A nanobody against a UspA domain protein

Our starting design is a nanobody modelled against a UspA domain-containing protein from Noviherbaspirillum.

Target sequence: MRKILVPVDASESARHAALHAAALANDNPAIQLHLLNVQEPLEVRSHAYLSPQETKSIQATDAQAVLQKVMELLDEAGVAYRADWRAGDIAPTVAAYAEEIGCESIVMGTRGLGPVGNLVMGSVATKVVHLVKVPVTLVK

Starting nanobody: EVQLVESGGGLVQAGGSLRLSCVASGITVETSYLAWYRQPPGNERDWVATIGRKKTRYADSVKGRFTVSRDNAKNTLYLQMNSLEPEDTATYYCWDPWNDIWGQGTLVTVSS

The two are predicted to dock like this:
Amino acid sequence: MRKILVPVDASESARHAALHAAALANDNPAIQLHLLNVQEPLEVRSHAYLSPQETKSIQATDAQAVLQKVMELLDEAGVAYRADWRAGDIAPTVAAYAEEIGCESIVMGTRGLGPVGNLVMGSVATKVVHLVKVPVTLVK
Amino acid sequence: EVQLVESGGGLVQAGGSLRLSCVASGITVETSYLAWYRQPPGNERDWVATIGRKKTRYADSVKGRFTVSRDNAKNTLYLQMNSLEPEDTATYYCWDPWNDIWGQGTLVTVSS
């Protein structure tokens, strides 16, 4: 069993990363794709106080919406996956989840192109590469 | 906990057909990603087909001859094998890659 972690958000680069991971899994059926969405803490400055339960419910709904779009792409590609979400700071949470599942590598998106059209590594991707001990594939 | 049980193997003449069954427990076939593999005598296991939630994929050697389907009411995965050739002789296995569970296998022998 070869576990690949695919952190995802609503960005185009996250969708490209998921499709890249799907191509790997199509070539090797022993690959398990693990999708993860990380929900950052909610801002409550301009709203009524939310209980911890209400906060978690909102985060779960938002995470499911992001995950659902990627799951549809993977279903159309015909590959196996599991999906989950966590609350917390994105990069440390990705690193902790990678250890939790025992993944052998991470496939994730970048934040887009720089001024000369070259790949610009986003702050999350840079932090993840710094924090983890497994190979990281960055997909633009 | 998760179990897969294959059946339906046997002896068939070239050009014939067989339908293999894989009865699952501990998982729901309707929503599971499952695969068929086969092991020819004296050889390694070869991928045959994979059924996902929306797409089924086949090895080139069986494309057009084999069809995978589900019977959700019986929690069963099927492999319909048509136009069988002696090269299709093998023990056929279903596999749940997520739980890493294999069935016991069912032997298919195709005679000339």

Residues are numbered sequentially along each chain, without an antibody numbering scheme. The nanobody's CDR2 loop sits by a helix end on the target: R53 touches target D75, K54 forms a salt bridge with E76, and K55 rests against G78 just beyond. Binder R57 hydrogen bonds to the backbone of N26, on another helix. From CDR1, Y33 covers target loop residues V79 and A80.

In CDR3, P97 and W98 make backbone hydrogen bonds to Q32 on a target strand, and W98 also spreads over H34, A80, Y81 and R82. Binder W95 meets target P29 and A30, while D100 touches M1.

Every structure and outcome here is a computer's forecast, with no laboratory measurement behind it. Each round makes replacements in the current lead, the best design so far, and is judged against it.

What happens if Y33W enlarges the aromatic ring in CDR1? Prediction: computed binding goes down. The tyrosine lies against target V79 and A80, but with tryptophan the nanobody can no longer be placed reliably. The double ring may be too bulky for that loop. We keep the starting design.

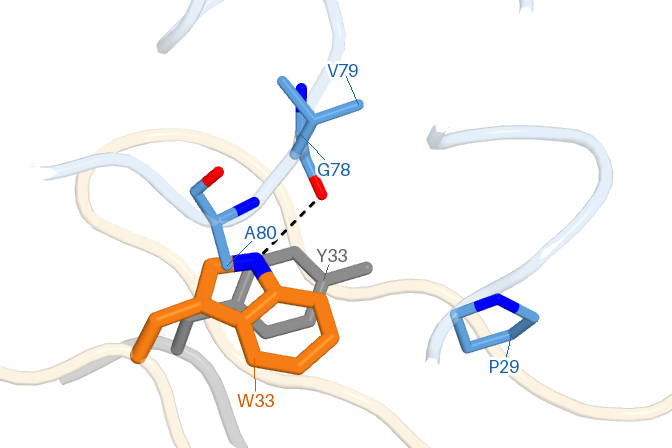
Y33W near target P29, G78, V79 and A80, with the old side chain gray, the new one orange and target residues blue. The close-ups each come from a single predicted structure, whose polar contacts are dashed; the description keeps to bonds found in a majority of the models.

How do Y33R, P97N and D100Y fare together? Prediction: they destabilize the complex. The original residues meet target V79 and A80, the Q32 backbone and M1, respectively, and the variant has no dependable position. A charge beside the nonpolar loop could be unwelcome, but we cannot separate the three effects.

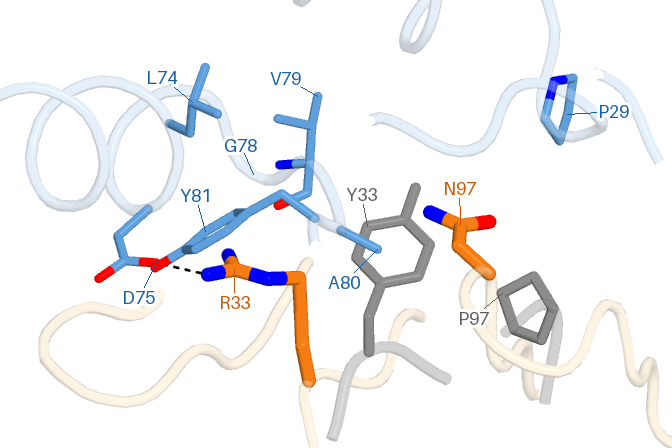
Y33R and P97N near target P29, V79, A80 and Y81.

And what about Y33F, P97Q and D100E? Prediction: affinity increases. F33, lacking tyrosine's hydroxyl, keeps target V79 and A80 and adds Y81. Q97 retains the backbone bond to Q32 and gains a hydrogen bond to the backbone of I31, which proline's side chain cannot offer. E100 still touches M1, and binder R57 now reaches G78. The credit belongs to the group, and all three replacements enter the current lead.

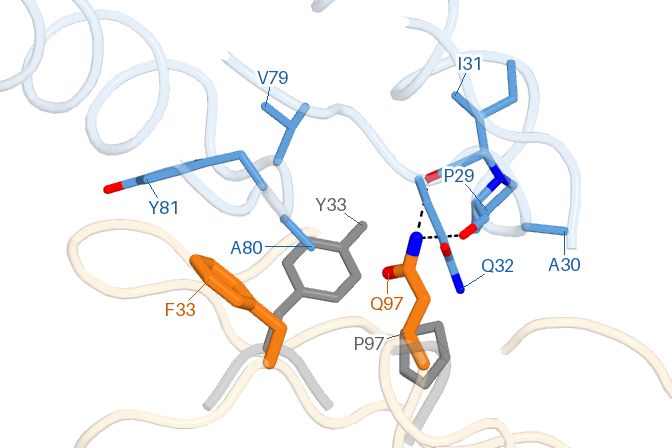
P97Q and Y33F with target I31, Q32, V79, A80 and Y81.

Does R53H matter, beside an acidic patch of the target? Prediction: computed binding is essentially unchanged. Arginine touches target D75, and histidine both touches it and hydrogen bonds to it. Either polar side chain seems an acceptable partner for the aspartate. R53 stays.

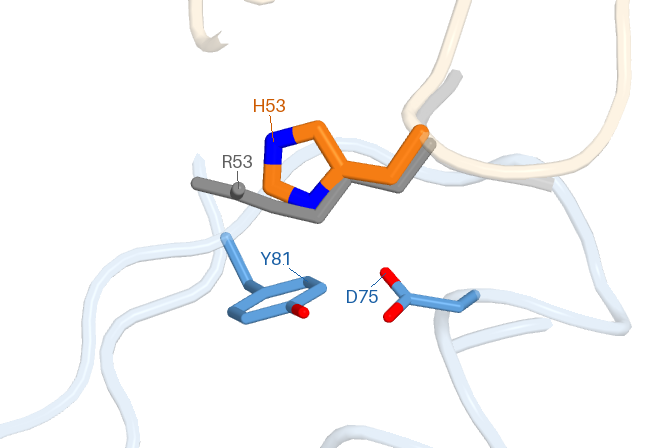
R53H beside target D75 and Y81.

What follows when W98V puts a small branched side chain in CDR3? Prediction: affinity holds about level. Tryptophan spans target Q32, H34, Y81 and R82, whereas valine reaches only R82. Elsewhere, binder K54 gains contact with E76 and Q97 with A80. Those gains may compensate, or tryptophan may contribute less than its size suggests. The current lead keeps W98.

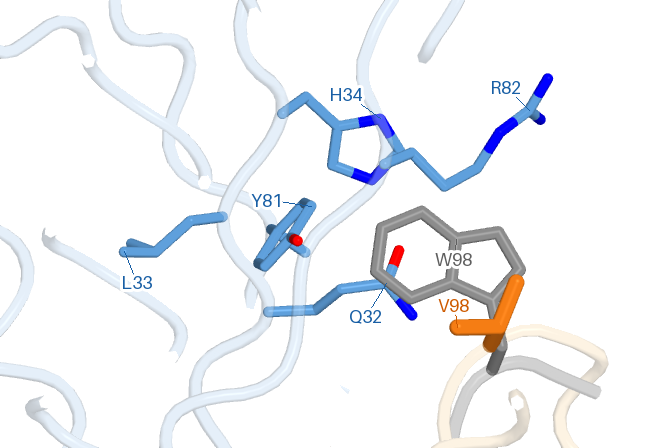
W98V with target Q32, H34, Y81 and R82.

Suppose we combine F33K, R53H and R57D? Prediction: computed binding falls. No trustworthy arrangement emerges to replace the contacts of F33 with target V79 to Y81, R53 with D75, and R57 with N26 and G78. Since R53H alone is tolerated, suspicion falls on the lysine facing a largely nonpolar loop and the aspartate near an already acidic helix.

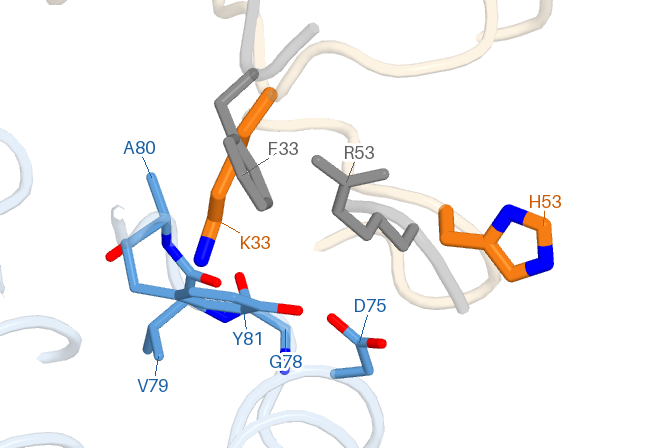
F33K and R53H laid onto the earlier design's pose, near target D75, V79, A80 and Y81.

What does Q97K do on its own? Prediction: it strongly destabilizes the complex. Glutamine hydrogen bonds to the backbone of target I31 and, through its own backbone, to Q32; with lysine, the nanobody's placement becomes uncertain. A neutral amide can both donate and accept hydrogen bonds, while lysine only donates and brings a charge that may be costly to bury here. We retain Q97.

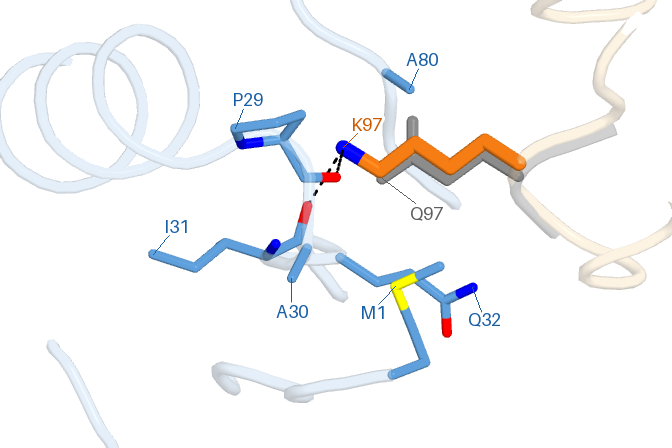
Q97K near target M1, P29, I31 and Q32.

Where does R57Y take us? Prediction: affinity decreases sharply. Arginine hydrogen bonds to both the side chain and backbone of target N26 and lies against G78. The tyrosine variant yields no reliable complex, so a stiff ring with one hydroxyl probably cannot stand in for a flexible side chain with several donors. R57 remains.

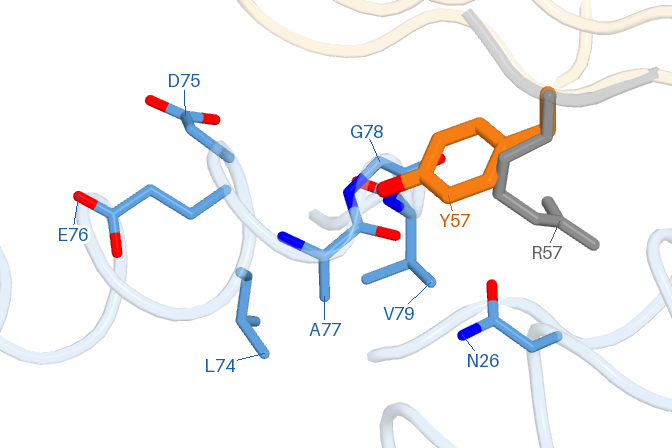
R57Y laid onto the earlier design's pose, near target N26, A77 and G78.

Now consider W95F: what comes of a smaller ring at the base of CDR3? Prediction: computed binding goes up. In the current lead, tryptophan only grazes target P29, whereas phenylalanine settles against M1. Binder K54 gains contact with E76, though F33 loses V79. The compact ring plausibly fits better beside the nonpolar methionine, and F95 is carried forward.

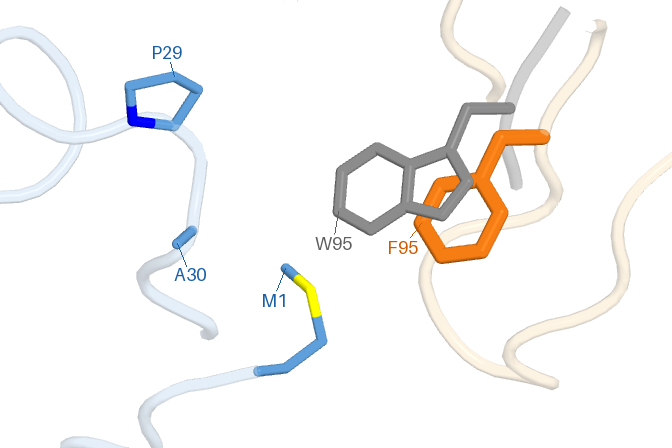
W95F with target M1, P29 and A30.

How does the complex respond to F33Y, R53M and Q97E? Prediction: it is greatly destabilized. Before the change, F33 meets target A80 and Y81, R53 meets D75, and Q97 touches M1 and bonds to I31 and Q32. Afterwards, no position is convincing. Glutamate cannot donate a hydrogen bond to a backbone carbonyl, and methionine offers aspartate no polar partner, but neither is tested alone. The current lead stands.

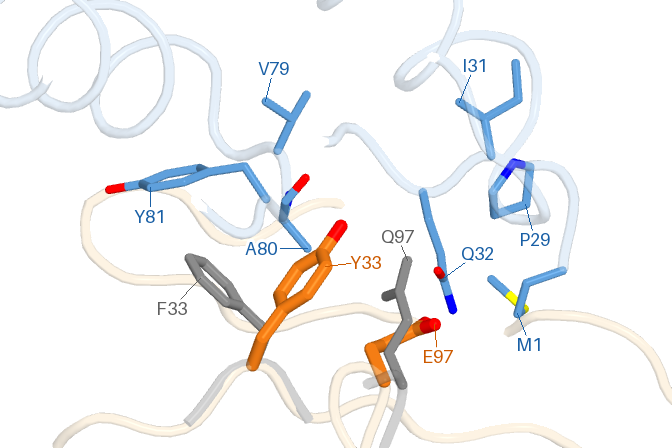
F33Y and Q97E laid onto the earlier design's pose, near target I31, Q32, A80 and Y81.

What is the effect of K55T, facing the end of the target helix? Prediction: affinity decreases. Threonine keeps lysine's contact with target G78 and adds a hydrogen bond to the E76 backbone. Binder F33 also regains V79, and Q97 bonds to the P29 backbone. These gains do not explain the decline, although losing a positive charge near target D75 and E76 might. We keep K55.

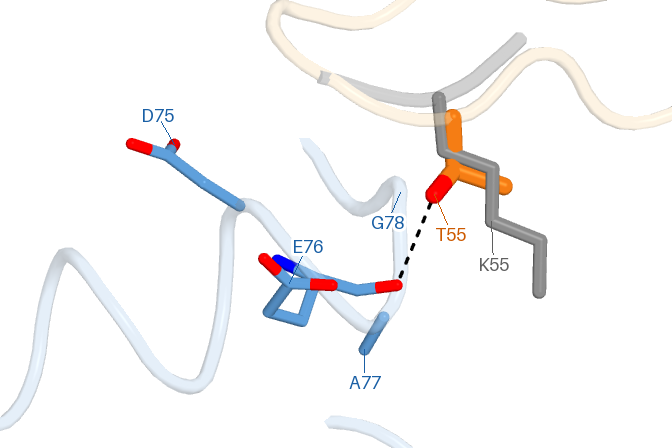
K55T beside target D75, E76, A77 and G78.

What do you expect from E30S, K55R and R57N? Prediction: computed binding goes down. Binder position 30 makes no lasting target contact either way. R55 adds A77 to lysine's contact with G78. N57 keeps a hydrogen bond to N26 and bonds to the backbones of A77 and G78, but lacks arginine's bond to the N26 backbone. Binder Q97 and E100 gain bonds to the backbones of P29 and M1. With so much gained, the contacts leave the outcome unexplained, and the replacements are dropped.

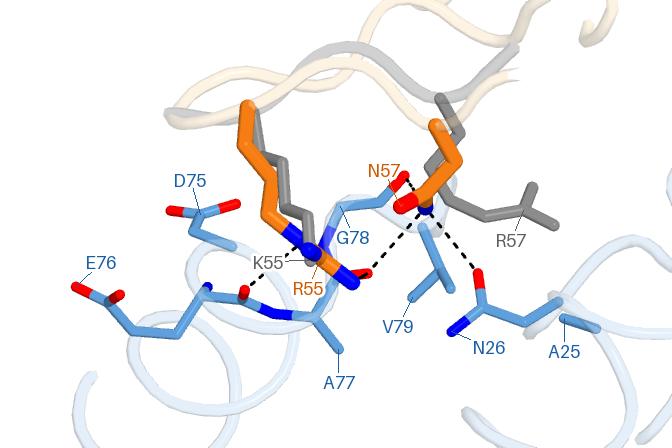
R57N and K55R with target N26, E76, A77 and G78.

What about K54G, R57I and W98K in one design? Prediction: affinity drops steeply. The variant finds no well-defined position. Its new side chains cannot supply K54's salt bridge to target E76 or R57's hydrogen bonds to N26, and a lysine replaces the ring lying beside the positive target R82. Any of these could contribute.

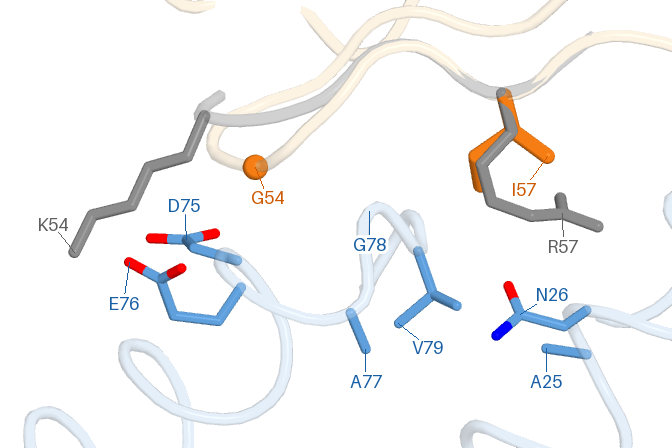
R57I and K54G laid onto the earlier design's pose, near target N26, D75 and E76.

And if the replacements are K54Y, R57Y and W98E? Prediction: computed binding is much weaker. The nanobody shifts to a different pose. Y54 leaves target D75 and E76 for E99, while Y57 leaves N26 for A95, A96, E99 and L131. E98 touches target R86 in place of tryptophan's patch around H34 and Y81. Both tyrosines hydrogen bond to E99, yet the new contacts apparently fail to make up for the old site. The current lead is unchanged.

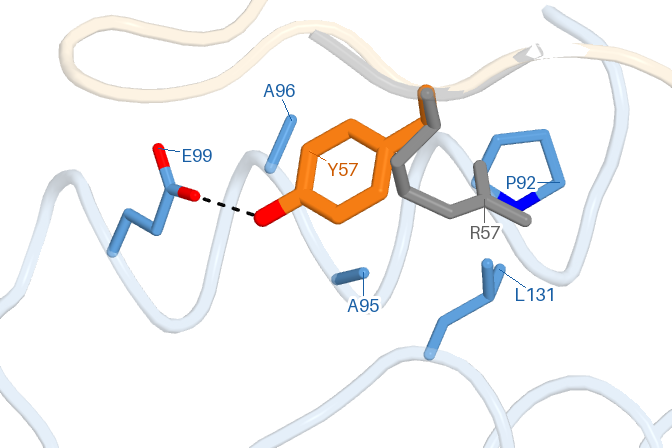
R57Y with target A95, A96, E99 and L131, the old binder laid onto the new pose.

How do F33M, R53N and K55Y play out? Prediction: they destabilize the complex by a wide margin. The old residues meet target A80 and Y81, D75, and G78, respectively; the new design cannot be positioned with any assurance. It gives up an aromatic ring and two positive charges near the acidic helix, and we cannot say which matters most.

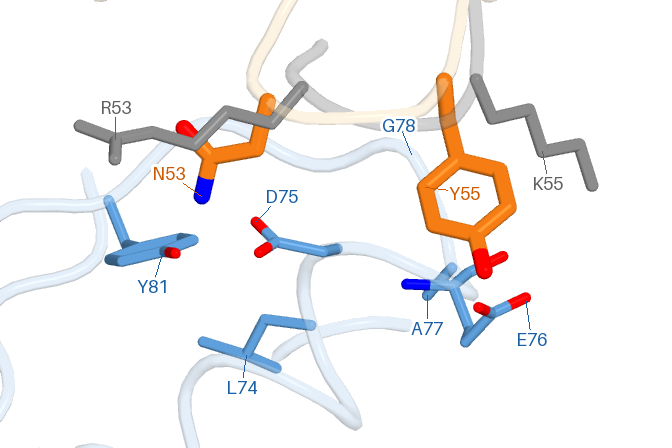
K55Y and R53N laid onto the earlier design's pose, near target D75, E76 and G78.

What does W98F bring to the strand contact? Prediction: affinity increases substantially. Phenylalanine keeps tryptophan's contacts with target Q32, H34, Y81 and R82 and adds A80. Elsewhere, binder R53 forms a salt bridge with D75, K55 bonds to the E76 backbone, and E100 bonds to Q32. A single ring may cover the patch that valine mostly misses while letting the nanobody seat better than tryptophan does. F98 joins the current lead.

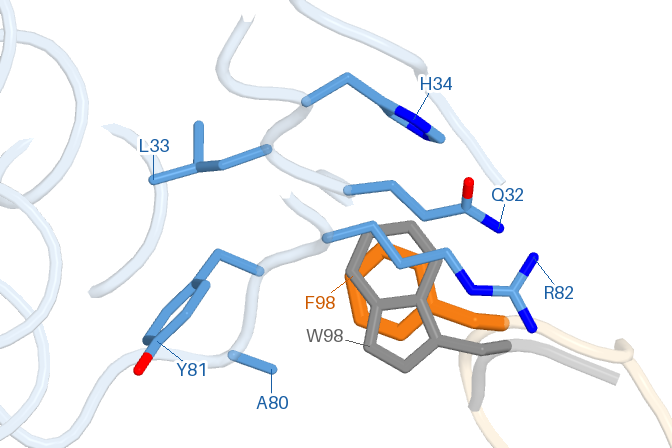
W98F with target Q32, H34, A80, Y81 and R82.

That design is the best overall, carrying Y33F, W95F, P97Q, W98F and D100E. Its predicted binding is far better than the starting design's, though confidence in the modelled interface is only moderate.

Final nanobody: EVQLVESGGGLVQAGGSLRLSCVASGITVETSFLAWYRQPPGNERDWVATIGRKKTRYADSVKGRFTVSRDNAKNTLYLQMNSLEPEDTATYYCFDQFNEIWGQGTLVTVSS

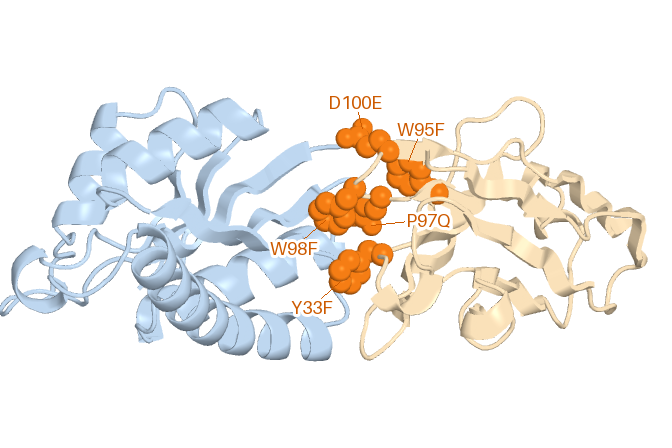
The whole final complex, with the target pale blue, the binder pale orange and side chains that differ from the start as orange spheres.

So what does this target want from a binder? The predictions favor compact aromatic rings: F98 across target Q32, H34 and A80 to R82, and F95 against M1, each supported by a single replacement. F33 beside target A80 and Y81 fits that theme, although it arrives in a group, as does E100, which meets M1 and Q32. Framework W47 adds contact with target P29.

They also favor a neutral amide at binder position 97 for the target's I31 and Q32 backbone, and arginine at 57 for N26. Facing the helix end around target D75 and E76, they favor the positive side chains of R53, K54 and K55, with histidine tolerated at 53.

The clearest things to avoid are tryptophan at binder position 33, threonine at 55, tyrosine at 57 and lysine at 97. Be wary, too, of choosing a design for its extra hydrogen bonds, since here they can accompany weaker predicted binding.